User: A phenylalanine on one of the target's helices stands out at this site, with several binder side chains gathered around its ring. The target is a putative pterin-4-alpha-carbinolamine dehydratase from the Terrabacteria group, possibly just one domain, and the binder is a 78-residue minibinder.

Target: MSDAADKNVLDDEQITEALAELPGWAHTEGALTFTAKCESAEAAIGLFDKIAAAAENANHHPDVLWSYNEITVDLSSHDVGGVTQRDTRLAKTISGLAEAAGAQVYDGQD

Starting binder: SRLNGIDRLRFYANFAFSQNKKQRRKVQKKLKLLRSGKLSDKEVRKIALEILEALIASGIQSERLKKRIREAVEEVIN

Computed backbone of the complex, before any changes:
């Protein structure tokens, strides 16, 4: 079901509220950002495969970069130029996938 | 839609070429051309198949990922 609210750009207060439920995610330069450190390069590839399944299911595709055992995810809604509920919803899913994979999650402060 | 297929290809290309900046930039330029709306259907097919070839050559082993990549290419072309 396409929801008109899915295209509403969230303001800073709404993003701050959403981030309270998204440990490890940060709002930087118009995107939600997340880095997961896996036990190995092979585990990072496995996590990407699961993220790909979630992105296809949501039909919403983040920017994902991979370096050895780390996966970095940038989520934003390029069609409307900001962060929307599509981003926060997919971020919750990705957090669950990272946790299930046993990945360490940090926001660059650790 | 064609734009949706382009977004899917960008997702796979950023991951596949995370450690190959030259190839990532080449594919990004092709994706920008596809998004421009200035290409004929024949040109779109050619460039989309070039992106497919690059992604398959990148060393992706997962048959599931390869299938998704092919489906994204078909969405761009069709």
């Amino acid at each position: 079901m396409s929801d008109a609210a899915d295209k509403n750009v969230l303001d800073d207060e709404q993003i701050t509220e959403a981030l309270a439920e998204l440990p490890g995610w940060a709002h930087t330069e118009g995107a939600l950002t997340f880095t997961a450190k896996c036990e190995s390069a092979e585990a990072a590839i496995g996590l990407f495969d699961k993220i790909a399944a979630a992105a296809e299911n949501a039909n919403h595709h983040p920017d994902v970069l991979w370096s050895y055992n780390e996966i970095t995810v940038d989520l934003s809604s390029h069609d409307v130029g900001g962060v929307t509920q599509r981003d926060t919803r997919l971020a919750k899913t990705i957090s669950g996938l990272a946790e299930a994979a046993g990945a360490q999650v940090y926001d660059g402060q650790d | 839609s064609r734009l949706n297929g382009i977004d899917r290809l960008r997702f796979y290309a950023n991951f596949a070429f995370s450690q190959n900046k030259k190839q990532r930039r080449k594919v990004q330029k092709k994706l920008k051309l596809l998004r421009s709306g200035k290409l004929s259907d024949k040109e779109v097919r050619k460039i989309a198949l070039e992106i497919l070839e690059a992604l398959i050559a990148s060393g992706i082993q997962s048959e599931r990922l390869k299938k998704r990549i092919r489906e994204a290419v078909e969405e761009v072309i069709n």

How do they fit together?

Reply: Every structure and binding outcome here is a prediction, with nothing measured. That phenylalanine is the target's F48. The binder's first helix lies across it and the neighboring strand, which includes target D63 to W66. The binder's fourth helix meets the target helix around D49 to E56.

User: Does the binder mutant R10Q improve on the starting design?

Reply: No, predicted binding declines sharply. R10, in the first helix, forms a salt bridge with target D63 and a hydrogen bond to target H78. Glutamine keeps no lasting contact. It is polar but neutral, which suggests that positive charge matters beside the acidic D63.

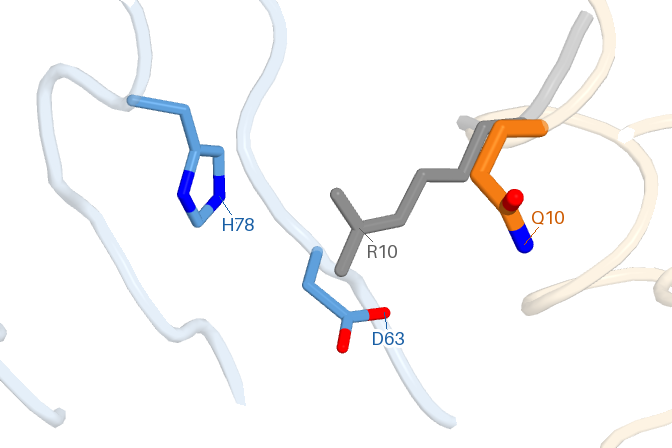
R10Q near target D63 and H78, with the old side chain gray, the new one orange and target residues blue. Only one of the repeated predictions is pictured each time, with dashes for its possible hydrogen bonds; the text follows the consensus of the predictions, so the two can differ.

User: Does R10E with S18L weaken or strengthen binding?

Reply: It weakens predicted binding greatly, and the binder cannot be placed reliably. Glutamate would bring a negative charge toward target D63. S18, in the loop after the first helix, rests against target L65 and W66 and hydrogen-bonds to the W66 backbone, and leucine has no hydroxyl to offer there. Either replacement could be responsible.

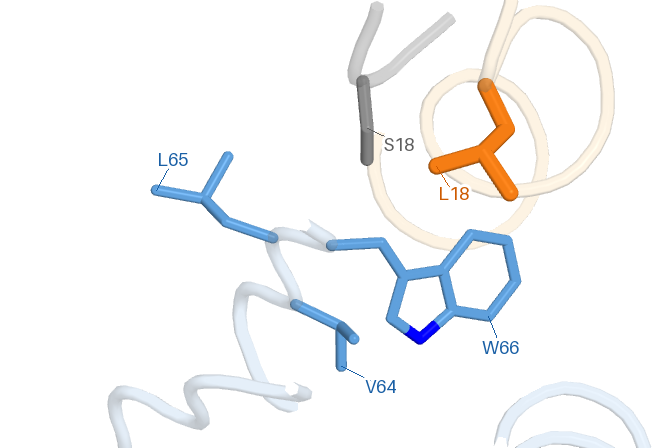
S18L beside target V64, L65 and W66.

User: If we swap in Y12D and F15Y, does the binder hold on any differently?

Reply: Yes, it is predicted to lose much of its hold, with no dependable binding arrangement. Both positions are in the first helix. Y12 touches target F48 and hydrogen-bonds to E56, an acid that aspartate might repel. F15 sits among target I45, F48, W66 and I71, greasy surroundings for an added hydroxyl. The two effects cannot be separated.

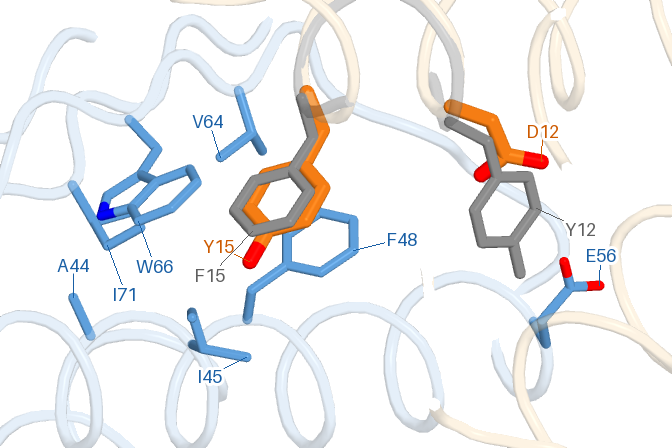
F15Y and Y12D laid onto the earlier design's pose, with target I45, F48, E56 and W66 among the residues shown.

User: Do N14Y and L65Y give the target a stronger partner?

Reply: No, a far weaker one in the prediction, and its position is uncertain. N14, in the first helix, hydrogen-bonds to target D63, while the binder's L65, in the fourth, leans on target F48. Tyrosine is bulkier than either, so crowding at one or both places is plausible.

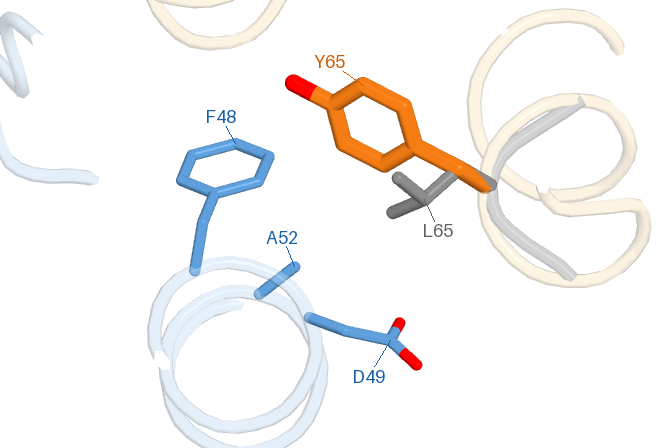
L65Y laid onto the earlier design's pose, near target F48, D49 and A52.

User: Is binding improved by F11Q together with F15N?

Reply: No, computed binding falls steeply and no trustworthy complex emerges. F11, in the first helix, nestles among target F48, I51, A52, H61, P62 and V64, with F15 one turn along. Trading both rings for smaller polar amides probably leaves this largely hydrophobic surface poorly covered.

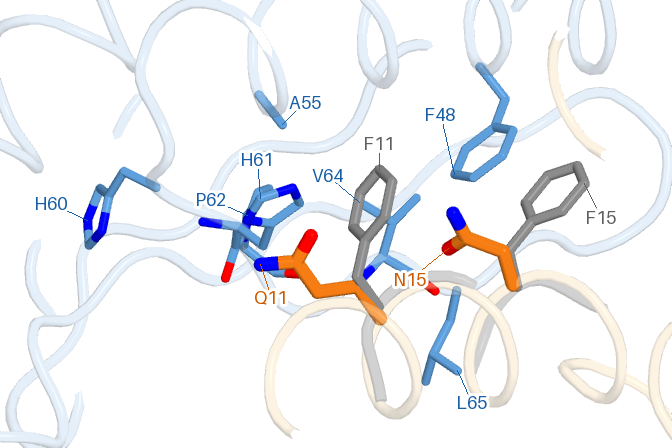
F11Q and F15N laid onto the earlier design's pose, near target residues including F48, H61, P62 and V64.

User: Does R10Y with R68K strengthen or weaken the interaction?

Reply: It weakens it greatly in the model. Tyrosine only grazes target D63, giving up R10's salt bridge and its bond to H78. R68, in the fourth helix, pairs with target D49 and lies against A53 and E56, whereas lysine keeps only the E56 contact. The lost charge at position 10 might be enough, but both sites change together.

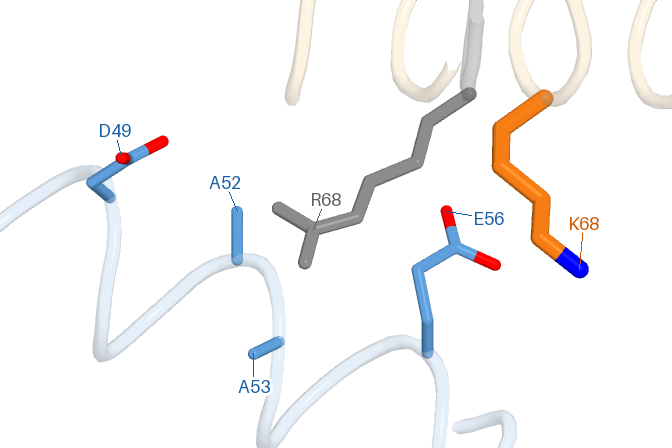
R68K beside target D49, A52, A53 and E56.

User: Does the binder grip differently with F15Y and L65R?

Reply: Yes, its predicted grip is much poorer. Y15 still touches target I45 and F48, but now meets D49 and hydrogen-bonds to it, giving up W66, I71 and the backbone bond to V64. R65 leaves target F48 and merely brushes A52.

Elsewhere, binder Y12 loses target F48, and S18 loses target L65 and its bond to W66. Binder D7 gains contact with target H78, and R10 lies closer against D63. The interface appears to shift, and a new hydrogen bond need not repay lost hydrophobic contact.

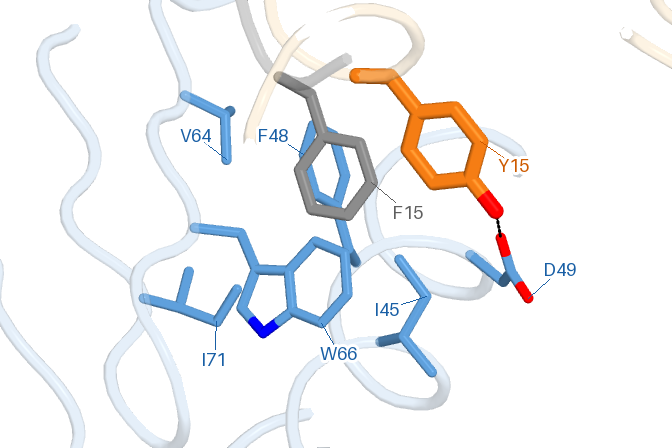
F15Y among target I45, F48, D49, V64, W66 and I71.

User: Does F11Y make a stronger partner?

Reply: No, the predicted partner is far weaker and cannot be positioned with confidence. The only difference is a hydroxyl. F11's pocket, between target F48, I51, P62 and their neighbors, probably lacks either the room or a hydrogen-bonding partner for it.

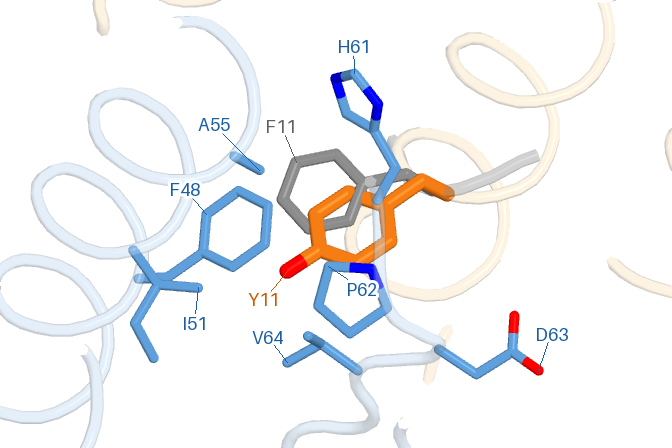
F11Y laid onto the earlier design's pose, with surrounding target residues including F48, I51, P62 and V64.

User: Does binding improve with N14H and S18W?

Reply: No, it is predicted to decline heavily, leaving the binder's placement unresolved. N14 and S18 are small polar residues that hydrogen-bond along the target strand, at D63 and W66. Rings may not fit so close to the strand, though this mutant does not show which replacement matters.

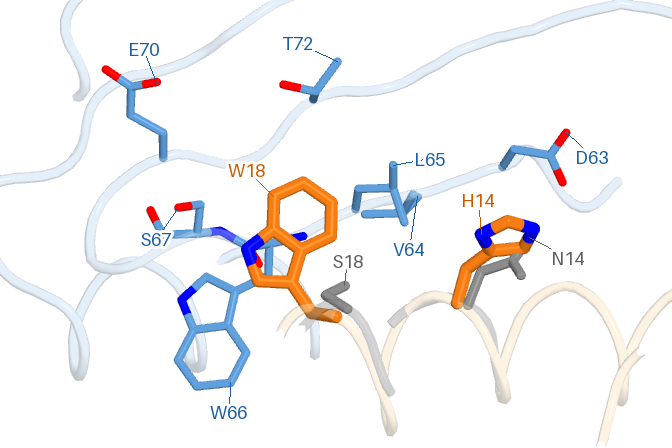
S18W and N14H laid onto the earlier design's pose, along target D63 to S67.

User: Do L33K and R68W weaken or strengthen binding?

Reply: They strengthen predicted binding, and this mutant becomes the best design so far. Position 33, in the second helix, has no persistent target contact before or after. W68 gives up arginine's salt bridge to target D49, keeps A53 and E56, and adds A52. A broad ring plausibly suits the flat patch left by those small alanines. The contacts point to W68, but an indirect contribution from K33 cannot be excluded.

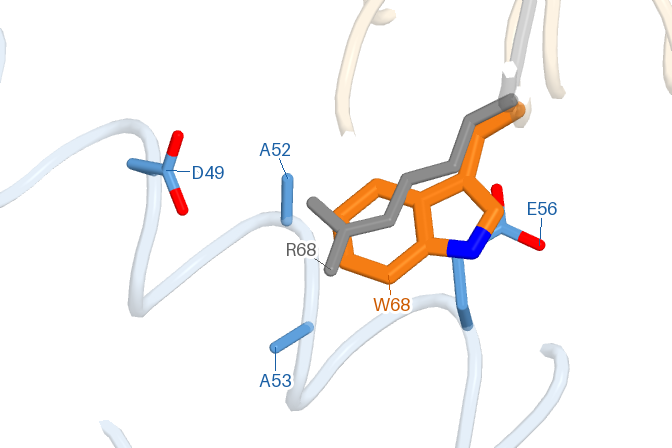
R68W beside target D49, A52, A53 and E56.

User: If R10L and W68K go into that design, does its hold change?

Reply: Yes, the modelled hold is far weaker, with no reliable fit to the target. Leucine removes the positive charge beside target D63, and lysine removes the ring covering A52, A53 and E56. Both losses could contribute.

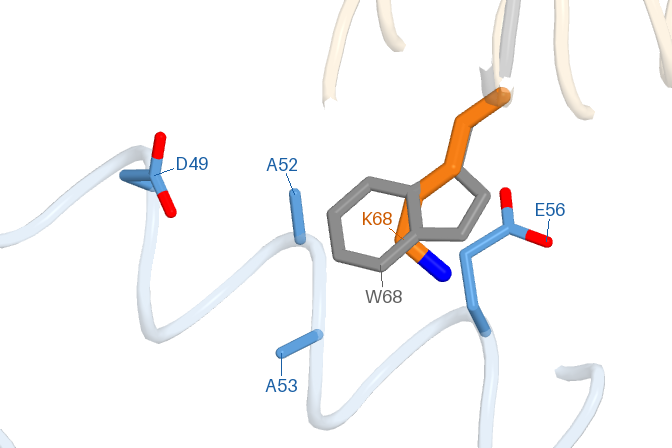
W68K laid onto the earlier design's pose, near target D49, A52, A53 and E56.

User: Do Q19N and K26R offer a stronger partner than the best design so far?

Reply: No, a roughly equivalent one is predicted, so neither replacement is kept. Q19, in the loop, hydrogen-bonds to the backbone of target W66, while the shorter asparagine only skims W66 and S67. Position 26, in the second helix, stays clear of lasting contact either way. The Q19 bond seems dispensable.

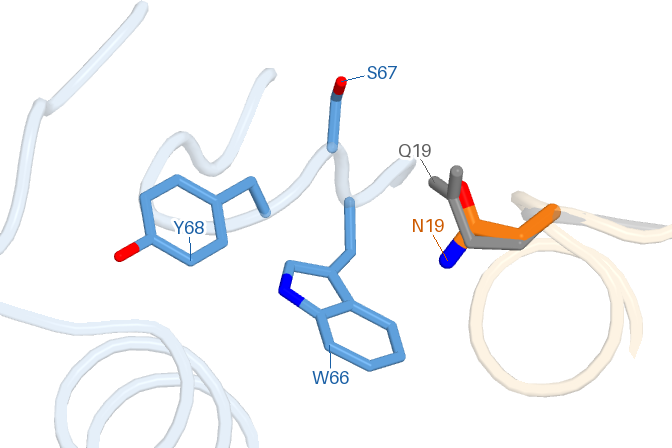
Q19N near target W66, S67 and Y68.

User: Does R8L with F15M improve binding?

Reply: No, predicted binding drops a long way, and the arrangement of the complex is uncertain. R8, in the first helix, forms a salt bridge with target E56 and rests on H61, and leucine cannot make that charge pair. Methionine keeps position 15 hydrophobic but may fill the space by target F48 and W66 less well than a flat ring. Neither replacement is isolated.

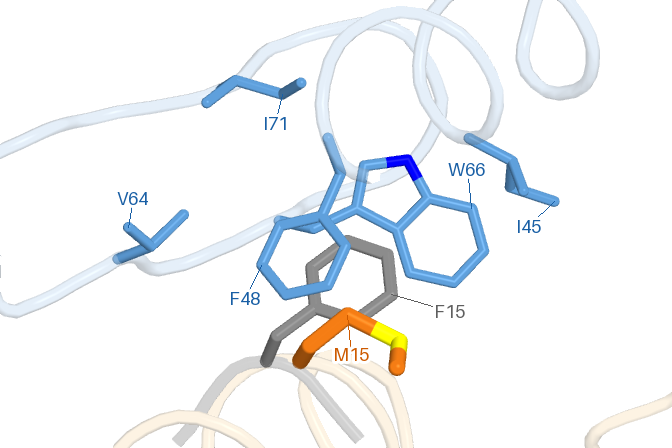
F15M among target I45, F48, V64, W66 and I71.

User: Does Q61F strengthen or weaken binding?

Reply: It strengthens predicted binding and is carried forward, with K33 and W68, in the best design so far. Q61, in the loop before the fourth helix, makes no sustained target contact, but phenylalanine reaches target F48. Binder I60 also gains target I45, and binder L65 gains A52. This single replacement earns the credit, probably by extending the hydrophobic cluster around F48.

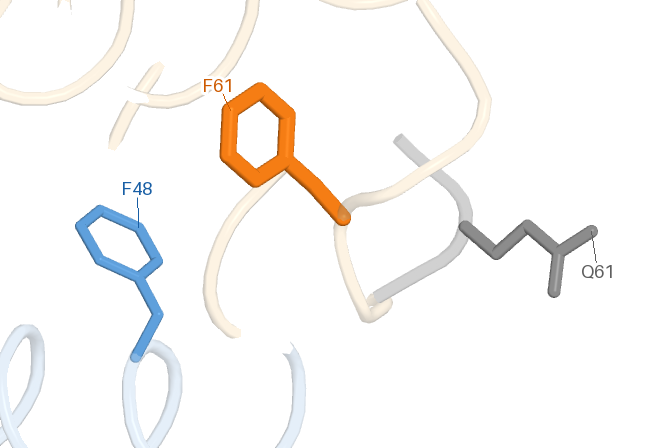
Q61F beside target F48.

User: With L65I swapped in, does the binder hold on differently?

Reply: Not really; the predicted hold is about the same, and leucine stays. Binder L65 touches target F48, D49 and A52, whereas isoleucine keeps only D49, and binder I60 loses target I45. The contacts do not explain the even result, though a similarly sized hydrophobic side chain may be sufficient here.

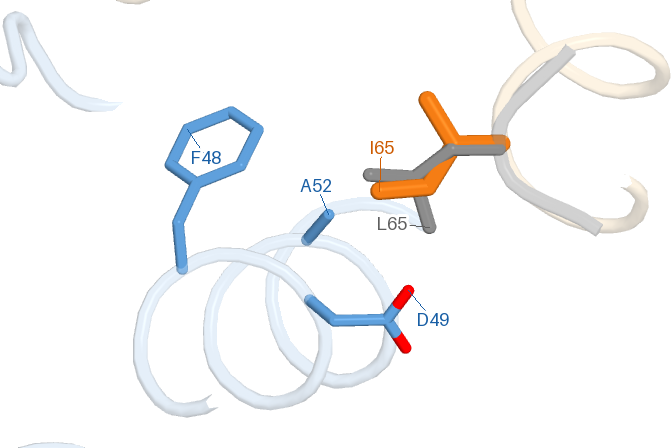
L65I beside target F48, D49 and A52.

User: Do I60T and L65Y give the target a stronger partner?

Reply: No, a much weaker one by prediction. The smaller, more polar T60 lets go of target I45. Y65 keeps target D49 and A52 and adds a hydrogen bond to D49, but loses F48. Binder S62 loses its own bond to D49, F15 loses target I71, and F11 picks up A55. Either replacement could be loosening the hydrophobic cluster.

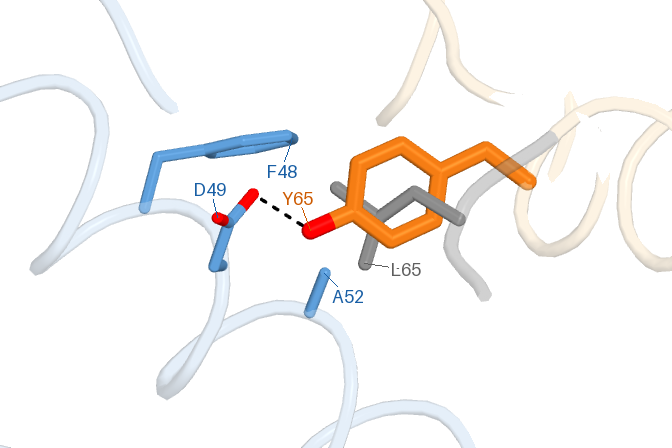
L65Y beside target F48, D49 and A52.

User: Does R10K improve on the best design so far?

Reply: No, predicted binding is on a par, and arginine stays. Lysine loses the salt bridge to target D63 and makes no stable contact. Glutamine also lost contact, in the starting design, but fared far worse. A nearby positive charge may therefore matter more than a fixed bridge, although the two backgrounds differ.

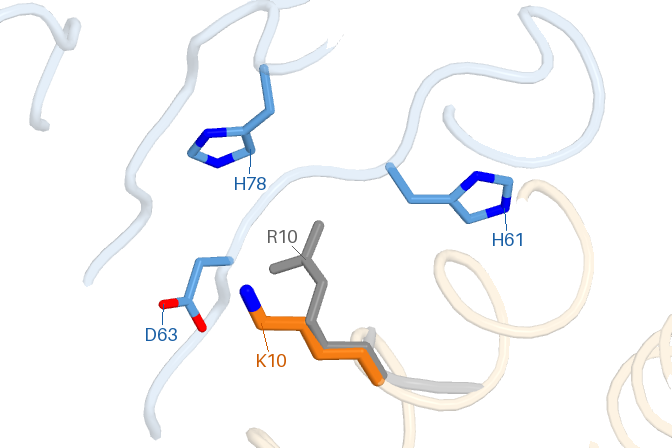
R10K near target H61, D63 and H78.

User: Does S62I with L65E weaken or strengthen binding?

Reply: It weakens predicted binding severely, and no convincing placement remains. S62, in the loop, hydrogen-bonds to target D49, which isoleucine's side chain cannot do. Glutamate at binder position 65 would put a negative charge beside both that acid and target F48. Either could account for the decline.

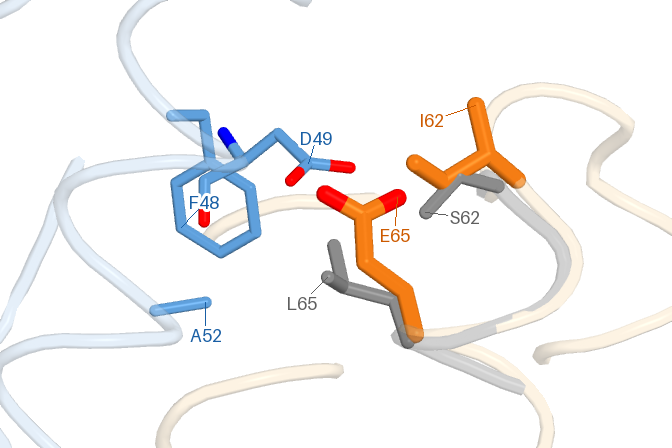
L65E and S62I laid onto the earlier design's pose, near target F48, D49 and A52.

User: Which design is best overall?

Reply: The one carrying L33K, Q61F and R68W. Its predicted binding is far better than the starting design's, and its interface is modelled with confidence.

Final binder: SRLNGIDRLRFYANFAFSQNKKQRRKVQKKLKKLRSGKLSDKEVRKIALEILEALIASGIFSERLKKWIREAVEEVIN

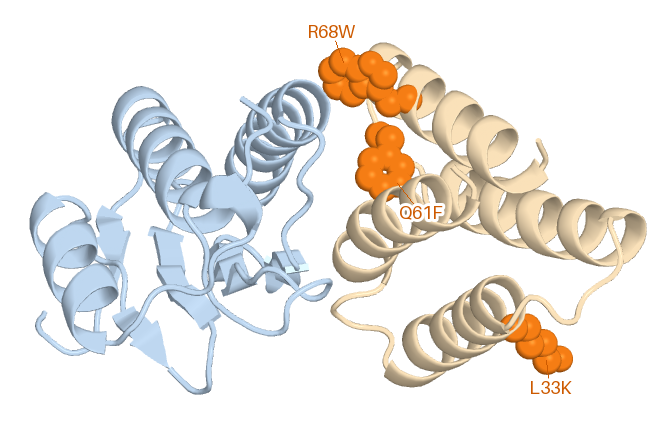
The whole final complex, with the target pale blue, the binder pale orange and side chains that differ from the start as orange spheres.

User: What does this target want from a binder?

Reply: The predictions favor hydrophobic cover around target F48. Binder F11 and F15 form the center, with Y12, F61 and a medium-sized aliphatic residue at 65 around them, and I60 reaching target I45. Tryptophan at 68 appears to suit the patch by target A53 and E56, though it arrives together with K33.

Around the rim, they favor a positive residue at binder position 10 near target D63. The best design also keeps R8 and R64 paired with target E56 and D49, and small hydrogen-bonding residues at 14, 18 and 62, though none of these is tested alone. Position 19 seems more forgiving.

They disfavor tyrosine at 11 and neutral glutamine at 10. Less certainly, because these come from paired replacements, they argue against acids facing the target's acids, bulky residues at 14 and 18, anything tried in place of F15, and tyrosine or charged side chains at binder position 65.